# Nanobody variants against a TerD family protein

Target, a TerD family protein from Actinomycetes: MSTINMTKGSAPARMTKSSSIRVRCWWDSRTDYDLYALVVYTDGRVETVATFPAEGVPAQLATADGAVKHLGDVGRQTVGIAEEIIEIALDDAIRAVIPVAYSAQSNGTGSFFEYRVSMELDNGLGDRVVITAENANNNSRIYTCVPGMLENTPDGVNVHALEHYSKPRSENRPLVSLARRGLMKKAEVVTIDMDAGPRNAYK

Starting nanobody (VHH): QVQLQESGGGLVQAGGSLRLSCAASGNTFSDLIVGWYRQAPGKEREFVAGIYLSVAIYADSVKGRFTISRDNAKNTVYLQMNSLKPEDTAVYYCAARRSGSPTEYWGQGTQVTVSS

Predicted structure:
């Protein structure tokens, strides 16, 4: 029933599961960002929902079952704010959804901080979580940010504020996986290695 | 179907202040992305400031002088204009669209005149 503004390192926010959780990314429309998602399944598979390809990964506007889908660009130039939206219908097979904000290349004209790149998660039931890059690295050579992660649990959705950034000049996507951690490797944890994934095949 | 009404324009001396209001009718306000534009005679319309939720964006020419804000209880967006200059003279327009929709709504504009 409220909007939560998260900071990096705070405890996860809880959201009620719904058939339509929307991830909105928005920014100053003087430049272009792309929103895509990495979908981690409970069996360890990963699918990518993105409007553009990476090496060995074709563009795909939705997961095979349609549970996570990119809604495309919607109006930007008239009001100075551009946005992209991914819609998520969580089911028990999905362990986590990791939205990614990416600037294909900005020739060094701006940064996540300068363009005020922001992300909202909205379950359509009154729960909203906002993650803004208020303390983002002001480096125009950083092309990728993972603002947060949606983690599917039996009791609801945990939203983690991460604000992980790629290395400067890296065109590589994050690599995500389920890894076994903890005592005797019995806990499964979603891991994100910001620069270890395939290189974006932008152009 | 959103209707936008601007108010608060007028004549002001250079260095002075004005506050513009943009009232939205007929809908919940929280889903609106709202912006201000201005158009001086003989010039193209230019972006001034925009707001979505709590995040504000400003044109370089007004950063530090103008502040955009919103009051959800009144379905109103404000543009506080300080340290006004003659080059700020223009018709100021409020514009909005809903997040997730390309449909744009525009007000009729309010005149701001800054005398030297």
């Amino acid at each position: 029933m409220s909007t939560i503004n998260m900071t990096k390192g705070s405890a996860p926010a809880r959201m009620t599961k719904s058939s339509s959780i929307r991830v909105r990314c928005w920014w100053d429309s003087r430049t272009d960002y792309d929103l895509y998602a990495l979908v981690v399944y409970t069996d360890g598979r990963v699918e990518t929902v993105a409007t553009f390809p990476a090496e060995g990964v074709p563009a795909q506007l939705a997961t095979a079952d349609g549970a996570v889908k990119h809604l495309g660009d919607v109006g930007r130039q008239t009001v100075g704010i551009a946005e992209e939206i991914i819609e998520i219908a969580l089911d028990d097979a999905i362990r986590a959804v990791i939205p990614v904000a990416y600037s294909a290349q900005s020739n060094g004209t701006g940064s996540f901080f300068e363009y005020r790149v922001s992300m909202e998660l909205d379950n359509g039931l009154g729960d909203r979580v906002v993650i803004t890059a208020e303390n983002a690295n002001n480096n125009s050579r950083i092309y990728t940010c993972v603002p947060g992660m949606l983690e599917n649990t039996p009791d609801g959705v945990n939203v983690h504020a991460l604000e992980h950034y790629s290395k400067p000049r890296s065109e590589n996507r994050p690599l995500v996986s389920l890894a076994r951690r903890g005592l005797m490797k019995k806990a499964e944890v979603v891991t994100i290695d910001m620069d270890a994934g395939p290189r974006n095949a932008y152009k | 179907q959103v209707q936008l009404q601007e108010s608060g324009g007028g004549l002001v001396q250079a260095g002075g202040s004005l506050r513009l209001s943009c009232a939205a009718s007929g809908n919940t306000f929280s889903d609106l992305i709202v912006g201000w534009y201005r158009q001086a005679p003989g010039k193209e319309r230019e972006f001034v400031a925009g707001i979505y939720l709590s995040v504000a964006i400003y044109a370089d020419s007004v950063k530090g002088r103008f502040t955009i804000s919103r009051d959800n209880a009144k379905n109103t967006v404000y543009l506080q204009m300080n340290s006004l200059k003659p080059e700020d003279t223009a018709v100021y327009y409020c514009a909005a669209r809903r997040s997730g929709s390309p449909t744009e709504y525009w007000g009729q504009g309010t005149q701001v005149t800054v005398s030297s």

Residues are numbered sequentially along each chain, without an antibody numbering scheme. The site comprised target strands bearing Arg24, Trp26, Ile81, Glu83, Glu120, Asp122 and Arg128, with adjoining loops, notably Val74 to Gly80. All structures and binding effects were computed, and none was measured. Each trial modified the best nanobody so far, termed the parent.

Trial 1. R97Y replaced a CDR3 arginine that formed a salt bridge with target Glu83 and hydrogen bonds to the target backbone at Gly75 and Ile81. Versus the parent, the variant was probably the weaker binder, and it was discarded. No reliable pose emerged, plausibly because tyrosine cannot supply a positive charge beside Glu83.

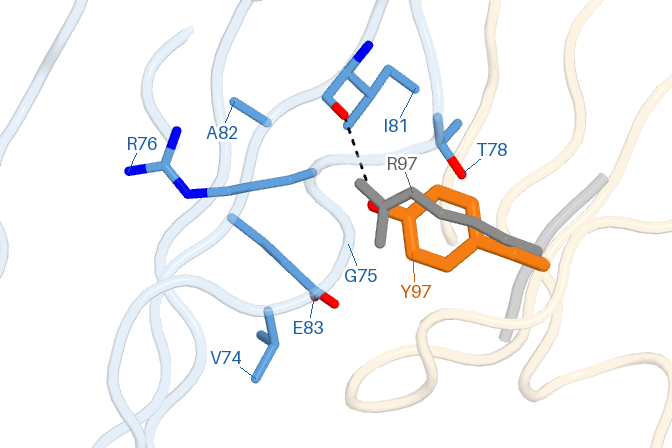
R97Y near target Gly75, Ile81 and Glu83, with the old side chain gray, the new one orange and target residues blue. These views use one predicted model apiece and draw its polar contacts as dashes; a bond that most other predictions lack is treated as absent in the text.

Trial 2. G50I added a branched side chain in CDR2, where glycine had grazed target Val79 and Ile81. Following G50I, the nanobody was predicted to bind less tightly, and the parent was kept. The complex could not be modelled with confidence; isoleucine may have crowded these target residues.

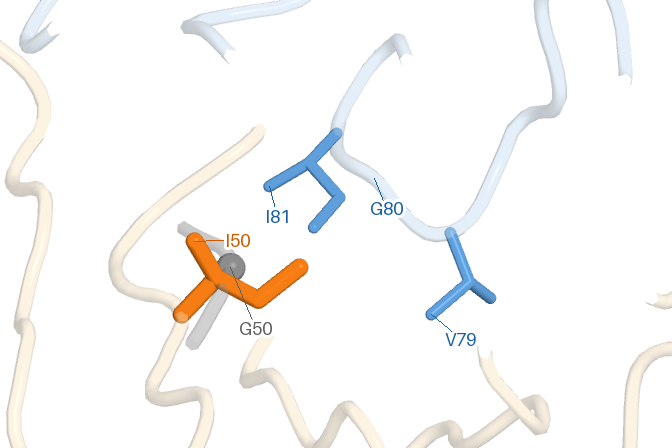
G50I beside target Val79, Gly80 and Ile81.

Trial 3. V55Q replaced a CDR2 valine that lay against target Trp26 and Arg116. Due to V55Q, the modelled interaction was undermined, and the replacement was dropped. Glutamine retained Trp26 and hydrogen-bonded to target Ser118, but binder residues 55 and 57 lost Arg116, and binder Tyr37 lost target Thr78. The new polar bond apparently did not repay the lost packing.

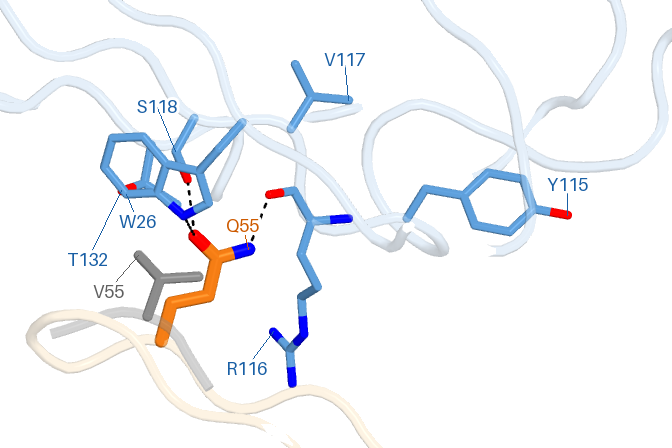
V55Q with target Trp26, Arg116 and Ser118.

Trial 4. D31N removed a CDR1 charge paired with target Arg128, while A96Y enlarged a CDR3 residue in marginal contact with target Val79. This variant was probably a weaker binder than the parent, which was retained. Asn31 offered Arg128 only a hydrogen bond, and Tyr96 found no stable target partner. Either the lost salt bridge or the added bulk could have been responsible.

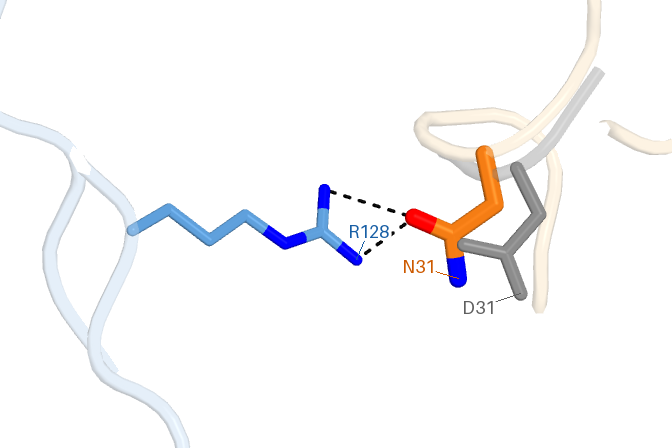
D31N beside target Arg128.

Trial 5. D31Y exchanged the same aspartate, the partner of target Arg128, for an aromatic residue. Following D31Y, tighter binding was predicted, and the variant became the parent. Tyr31 rested against target Arg24, Asp122 and Arg128 and hydrogen-bonded to Asp122. New hydrogen bonds also joined binder Ser30 to Arg128 and binder Tyr52 to target Glu120. This broader contact seemingly outweighed the salt bridge.

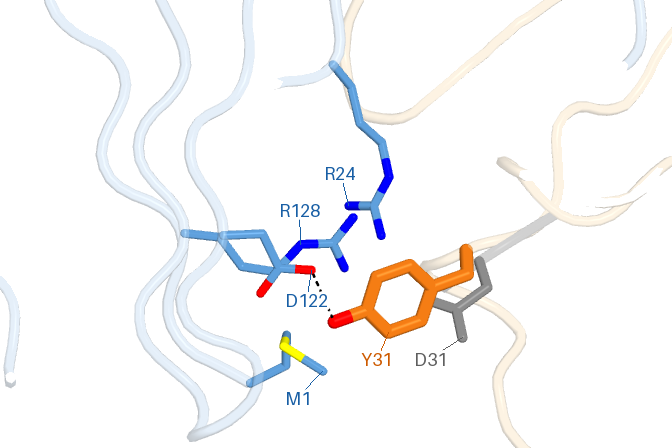
D31Y among target Met1, Arg24, Asp122 and Arg128.

Trial 6. I33W altered a CDR1 residue touching target Val79 and Ile81, and L53R a CDR2 residue touching target Trp26. Together they severely undermined the predicted interaction and were rejected. No dependable pose was obtained. The rigid indole may not have fitted, or Arg53 may have been repelled by nearby target arginines; the effects were not separated.

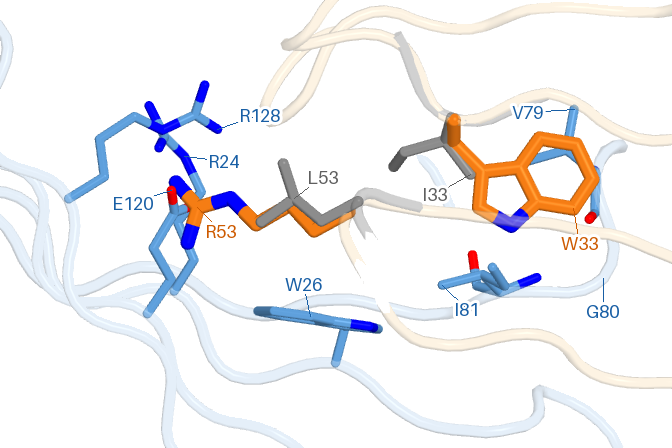
I33W and L53R laid onto the parent's pose, near target Trp26, Val79, Ile81 and Arg128.

Trial 7. I33R placed a charge at the binder's contact with target Val79 and Ile81, while R97N removed the arginine paired with target Glu83. The variant was probably about as good a binder as the parent, which stayed in place. Arg33 took over the Glu83 salt bridge and bonded to the target backbone at Gly75 and Ile81, while Asn97 bonded to that of Val79. This suggested that either loop could deliver the arginine.

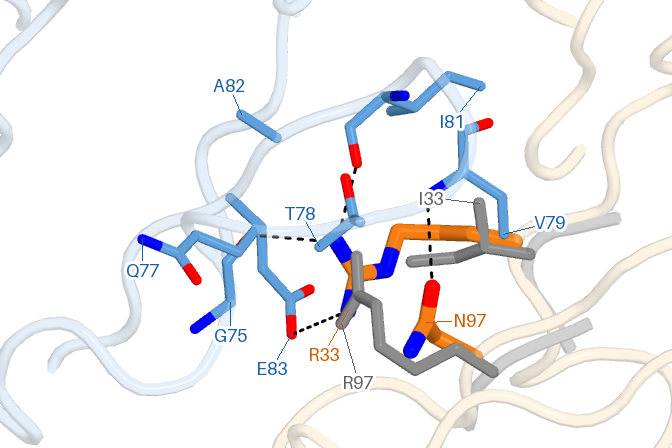
I33R and R97N with target Gly75, Val79, Ile81 and Glu83.

Trial 8. S30E changed a CDR1 serine hydrogen-bonded to target Arg128, and G100D a CDR3 glycine whose backbone bonded to target Glu83. Following both replacements, much weaker binding was expected, and neither was kept. The pose was uncertain. Asp100 may have repelled Glu83, or Glu30 disrupted the serine's bonds.

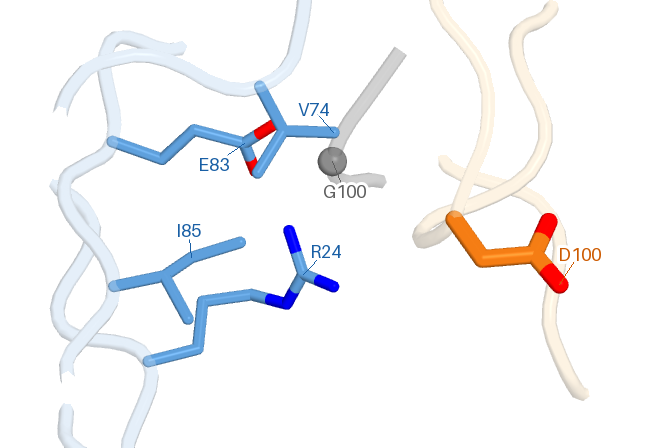
G100D near target Arg24, Val74, Glu83 and Ile85.

Trial 9. E104D shortened a CDR3 glutamate that touched and hydrogen-bonded to target Thr78. The modelled interaction was essentially undisturbed by E104D, and the parent was retained. Aspartate preserved both contacts, suggesting that the glutamate's extra reach mattered little.

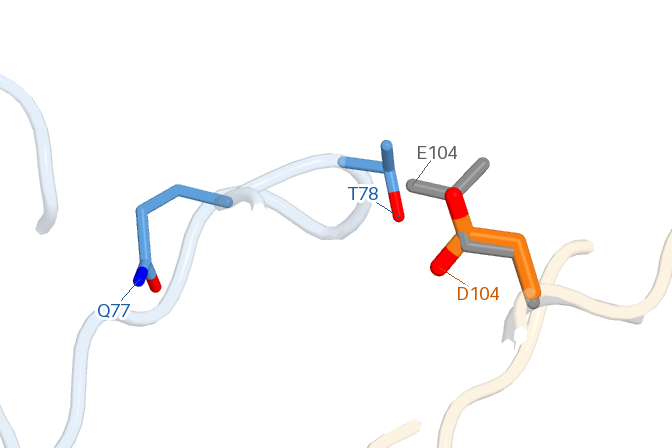
E104D beside target Gln77 and Thr78.

Trial 10. Y52D replaced a CDR2 tyrosine that lay against target Trp26 and hydrogen-bonded to target Glu120 and Arg128. Versus the parent, the variant was probably a far weaker binder, and it was set aside. Asp52 touched Trp26 and Ile81 and gained a salt bridge with target Arg24, but the tyrosine's hydrogen bonds vanished, as did those from binder Ser30 to Arg128. The tyrosine had apparently supported a wider network.

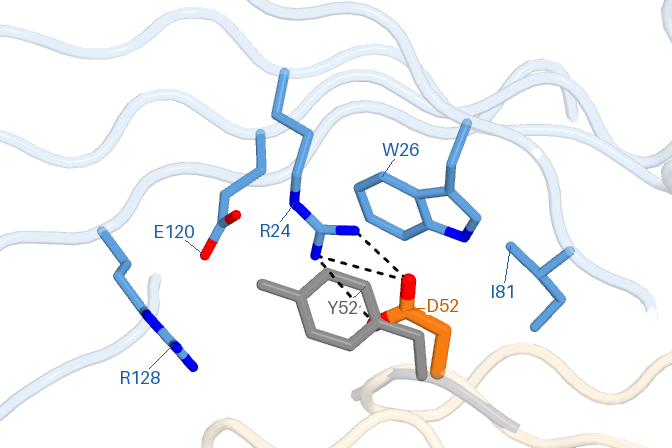
Y52D among target Arg24, Trp26, Ile81, Glu120 and Arg128.

Trial 11. R97Y and S99Y replaced the CDR3 arginine paired with target Glu83 and the serine hydrogen-bonded to target Arg24 and Glu83. With both in place, the nanobody was predicted to bind far less tightly, so the parent stood. No credible pose was found. As in trial 1, Glu83 had presumably lost its countercharge; the contribution of S99Y remained unresolved.

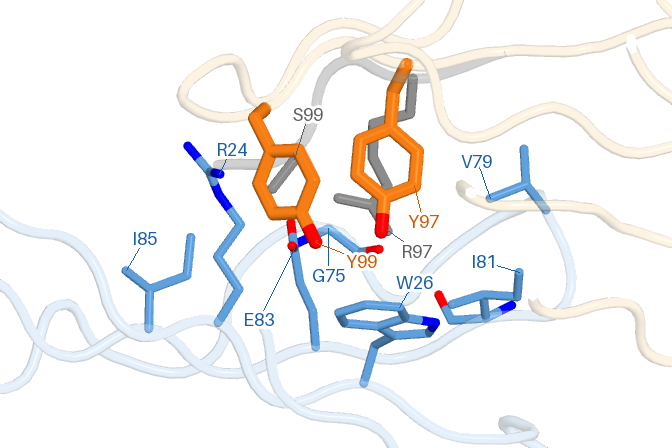
R97Y and S99Y laid onto the parent's pose, near target Arg24, Ile81 and Glu83.

Trial 12. S30R replaced the CDR1 serine whose backbone and side chain bonded to target Arg128. Due to S30R, the computed interaction was greatly undermined, and the variant was discarded. It could not be placed reliably. Charge repulsion was plausible, although the result with glutamate in trial 8 left open that any long side chain fitted poorly here.

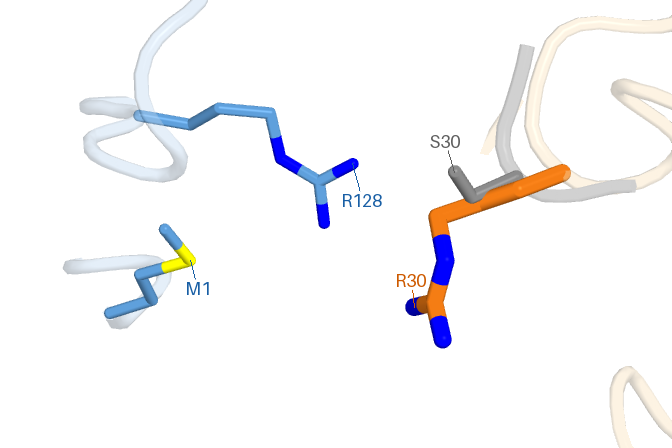
S30R near target Met1 and Arg128.

Trial 13. E104Y put a ring in place of the CDR3 glutamate bonded to target Thr78. The variant was probably a stronger binder than the parent and succeeded it. Tyr104 leaned on Thr78 without the hydrogen bond, and binder Arg97 packed against target Glu83, while some packing elsewhere was lost. A ring may cover this loop better than either acid, though the contacts did not clearly explain the gain.

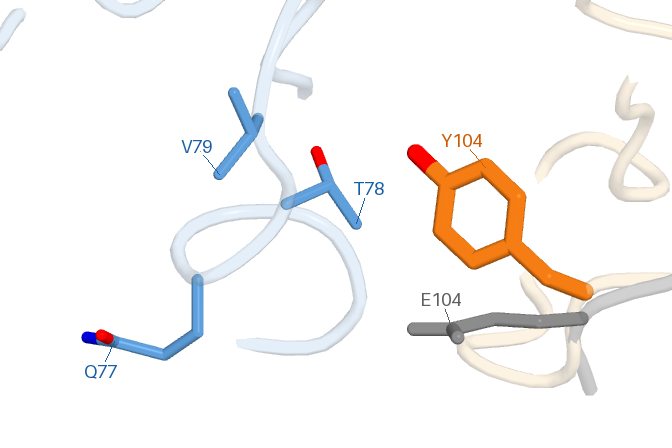
E104Y with target Gln77, Thr78 and Val79.

Trial 14. V34L enlarged a CDR1 residue lacking persistent target contact, and I57V trimmed a CDR2 residue touching target Asp28, Ile81 and Arg116. Following these replacements, tighter binding was predicted, and both were carried forward. Leu34 brushed target Val79, while Val57 met target Asp28, Gly80 and Ile81. Binder Arg97 and Tyr104 also engaged target Gln77. The surfaces may have settled together better, but neither replacement could be credited alone.

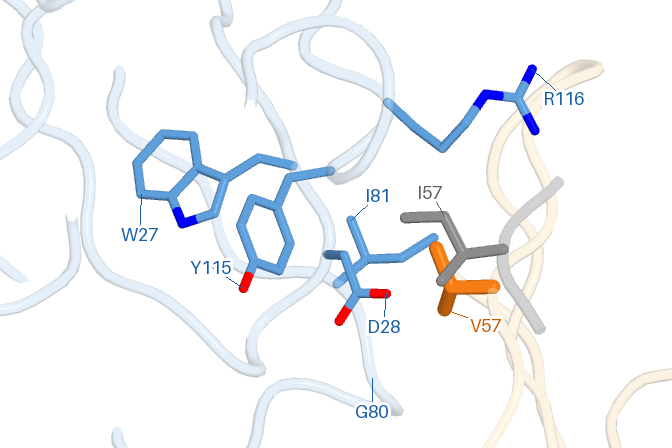
I57V with target Asp28, Gly80, Ile81 and Arg116.

Trial 15. Y31E replaced the CDR1 tyrosine lying against target Arg24, Asp122 and Arg128. Due to Y31E, the predicted interaction was strongly undermined, and the tyrosine was kept. Glu31 formed a salt bridge with Arg128, but the ring's packing disappeared, along with the bonds from binder Ser30 to Arg128 and binder Tyr52 to target Glu120. As in trial 5, the patch appeared to prefer a ring to an acid.

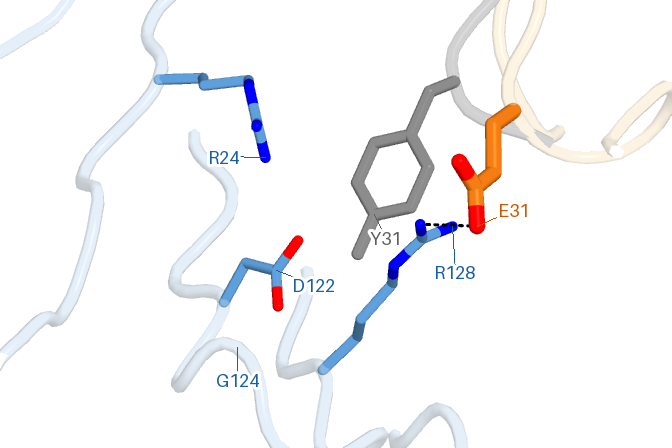
Y31E near target Arg24, Asp122 and Arg128.

Trial 16. Y31F removed the CDR1 hydroxyl bonded to target Asp122, and S99T added a methyl group to the CDR3 serine bonded to target Arg24 and Glu83. Versus the parent, this variant was probably the stronger binder, and it was adopted. Phe31 contacted target Met1, Asp122 and Arg128, while Thr99 lay against Arg24 without the serine's hydrogen bonds. Packing seemingly compensated for the lost bonds, although the individual contributions were unknown.

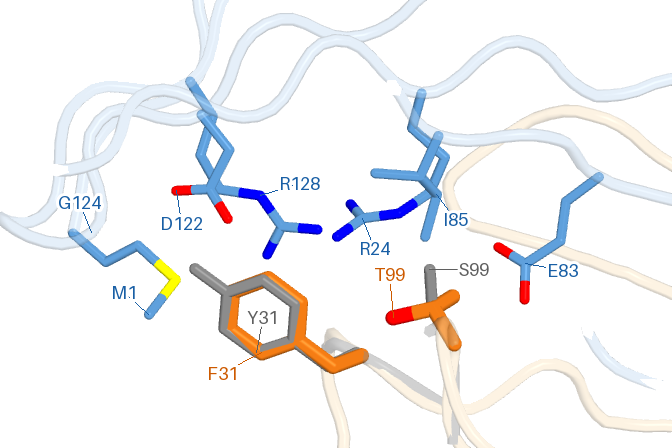
Y31F and S99T with target Met1, Arg24, Glu83, Asp122 and Arg128.

The best design overall carried D31F, V34L, I57V, S99T and E104Y. It had a confidently modelled interface and was predicted to bind far better than the starting nanobody.

Final sequence: QVQLQESGGGLVQAGGSLRLSCAASGNTFSFLILGWYRQAPGKEREFVAGIYLSVAVYADSVKGRFTISRDNAKNTVYLQMNSLKPEDTAVYYCAARRTGSPTYYWGQGTQVTVSS

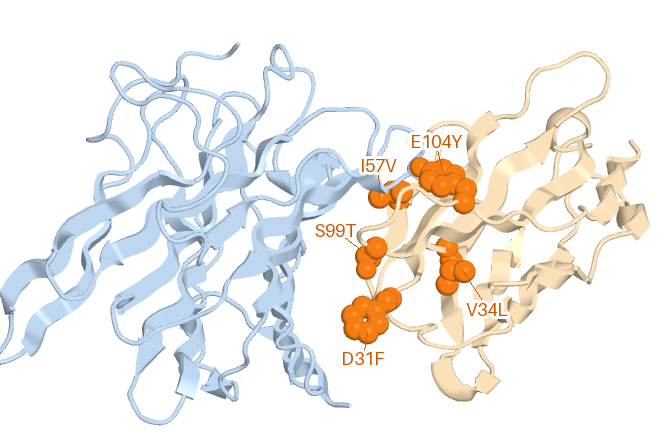
The whole final complex, with the target pale blue, the binder pale orange and side chains differing from the start shown as orange spheres.

For this target, the predictions favored an aromatic ring at binder position 31 against target Asp122 and Arg128, supported by the hydrogen bonds of binder Ser30 and Tyr52. They also favored an arginine facing target Glu83, supplied from position 97 or, comparably, from 33, and a tyrosine at 104 along the target's Gln77 to Val79 loop. In the best design, aliphatic binder residues at 53, 55 and 57 covered target Trp26, Ile81 and Arg116, framework Tyr37 and Phe47 met target Val79, and small residues occupied 50, 99 and 100.

The predictions disfavored isoleucine at binder position 50, glutamine at 55, arginine at 30 and leaving target Glu83 without a positive partner. They also argued against trading the rings at 31 or 52 for acids, even where a salt bridge to a target arginine resulted.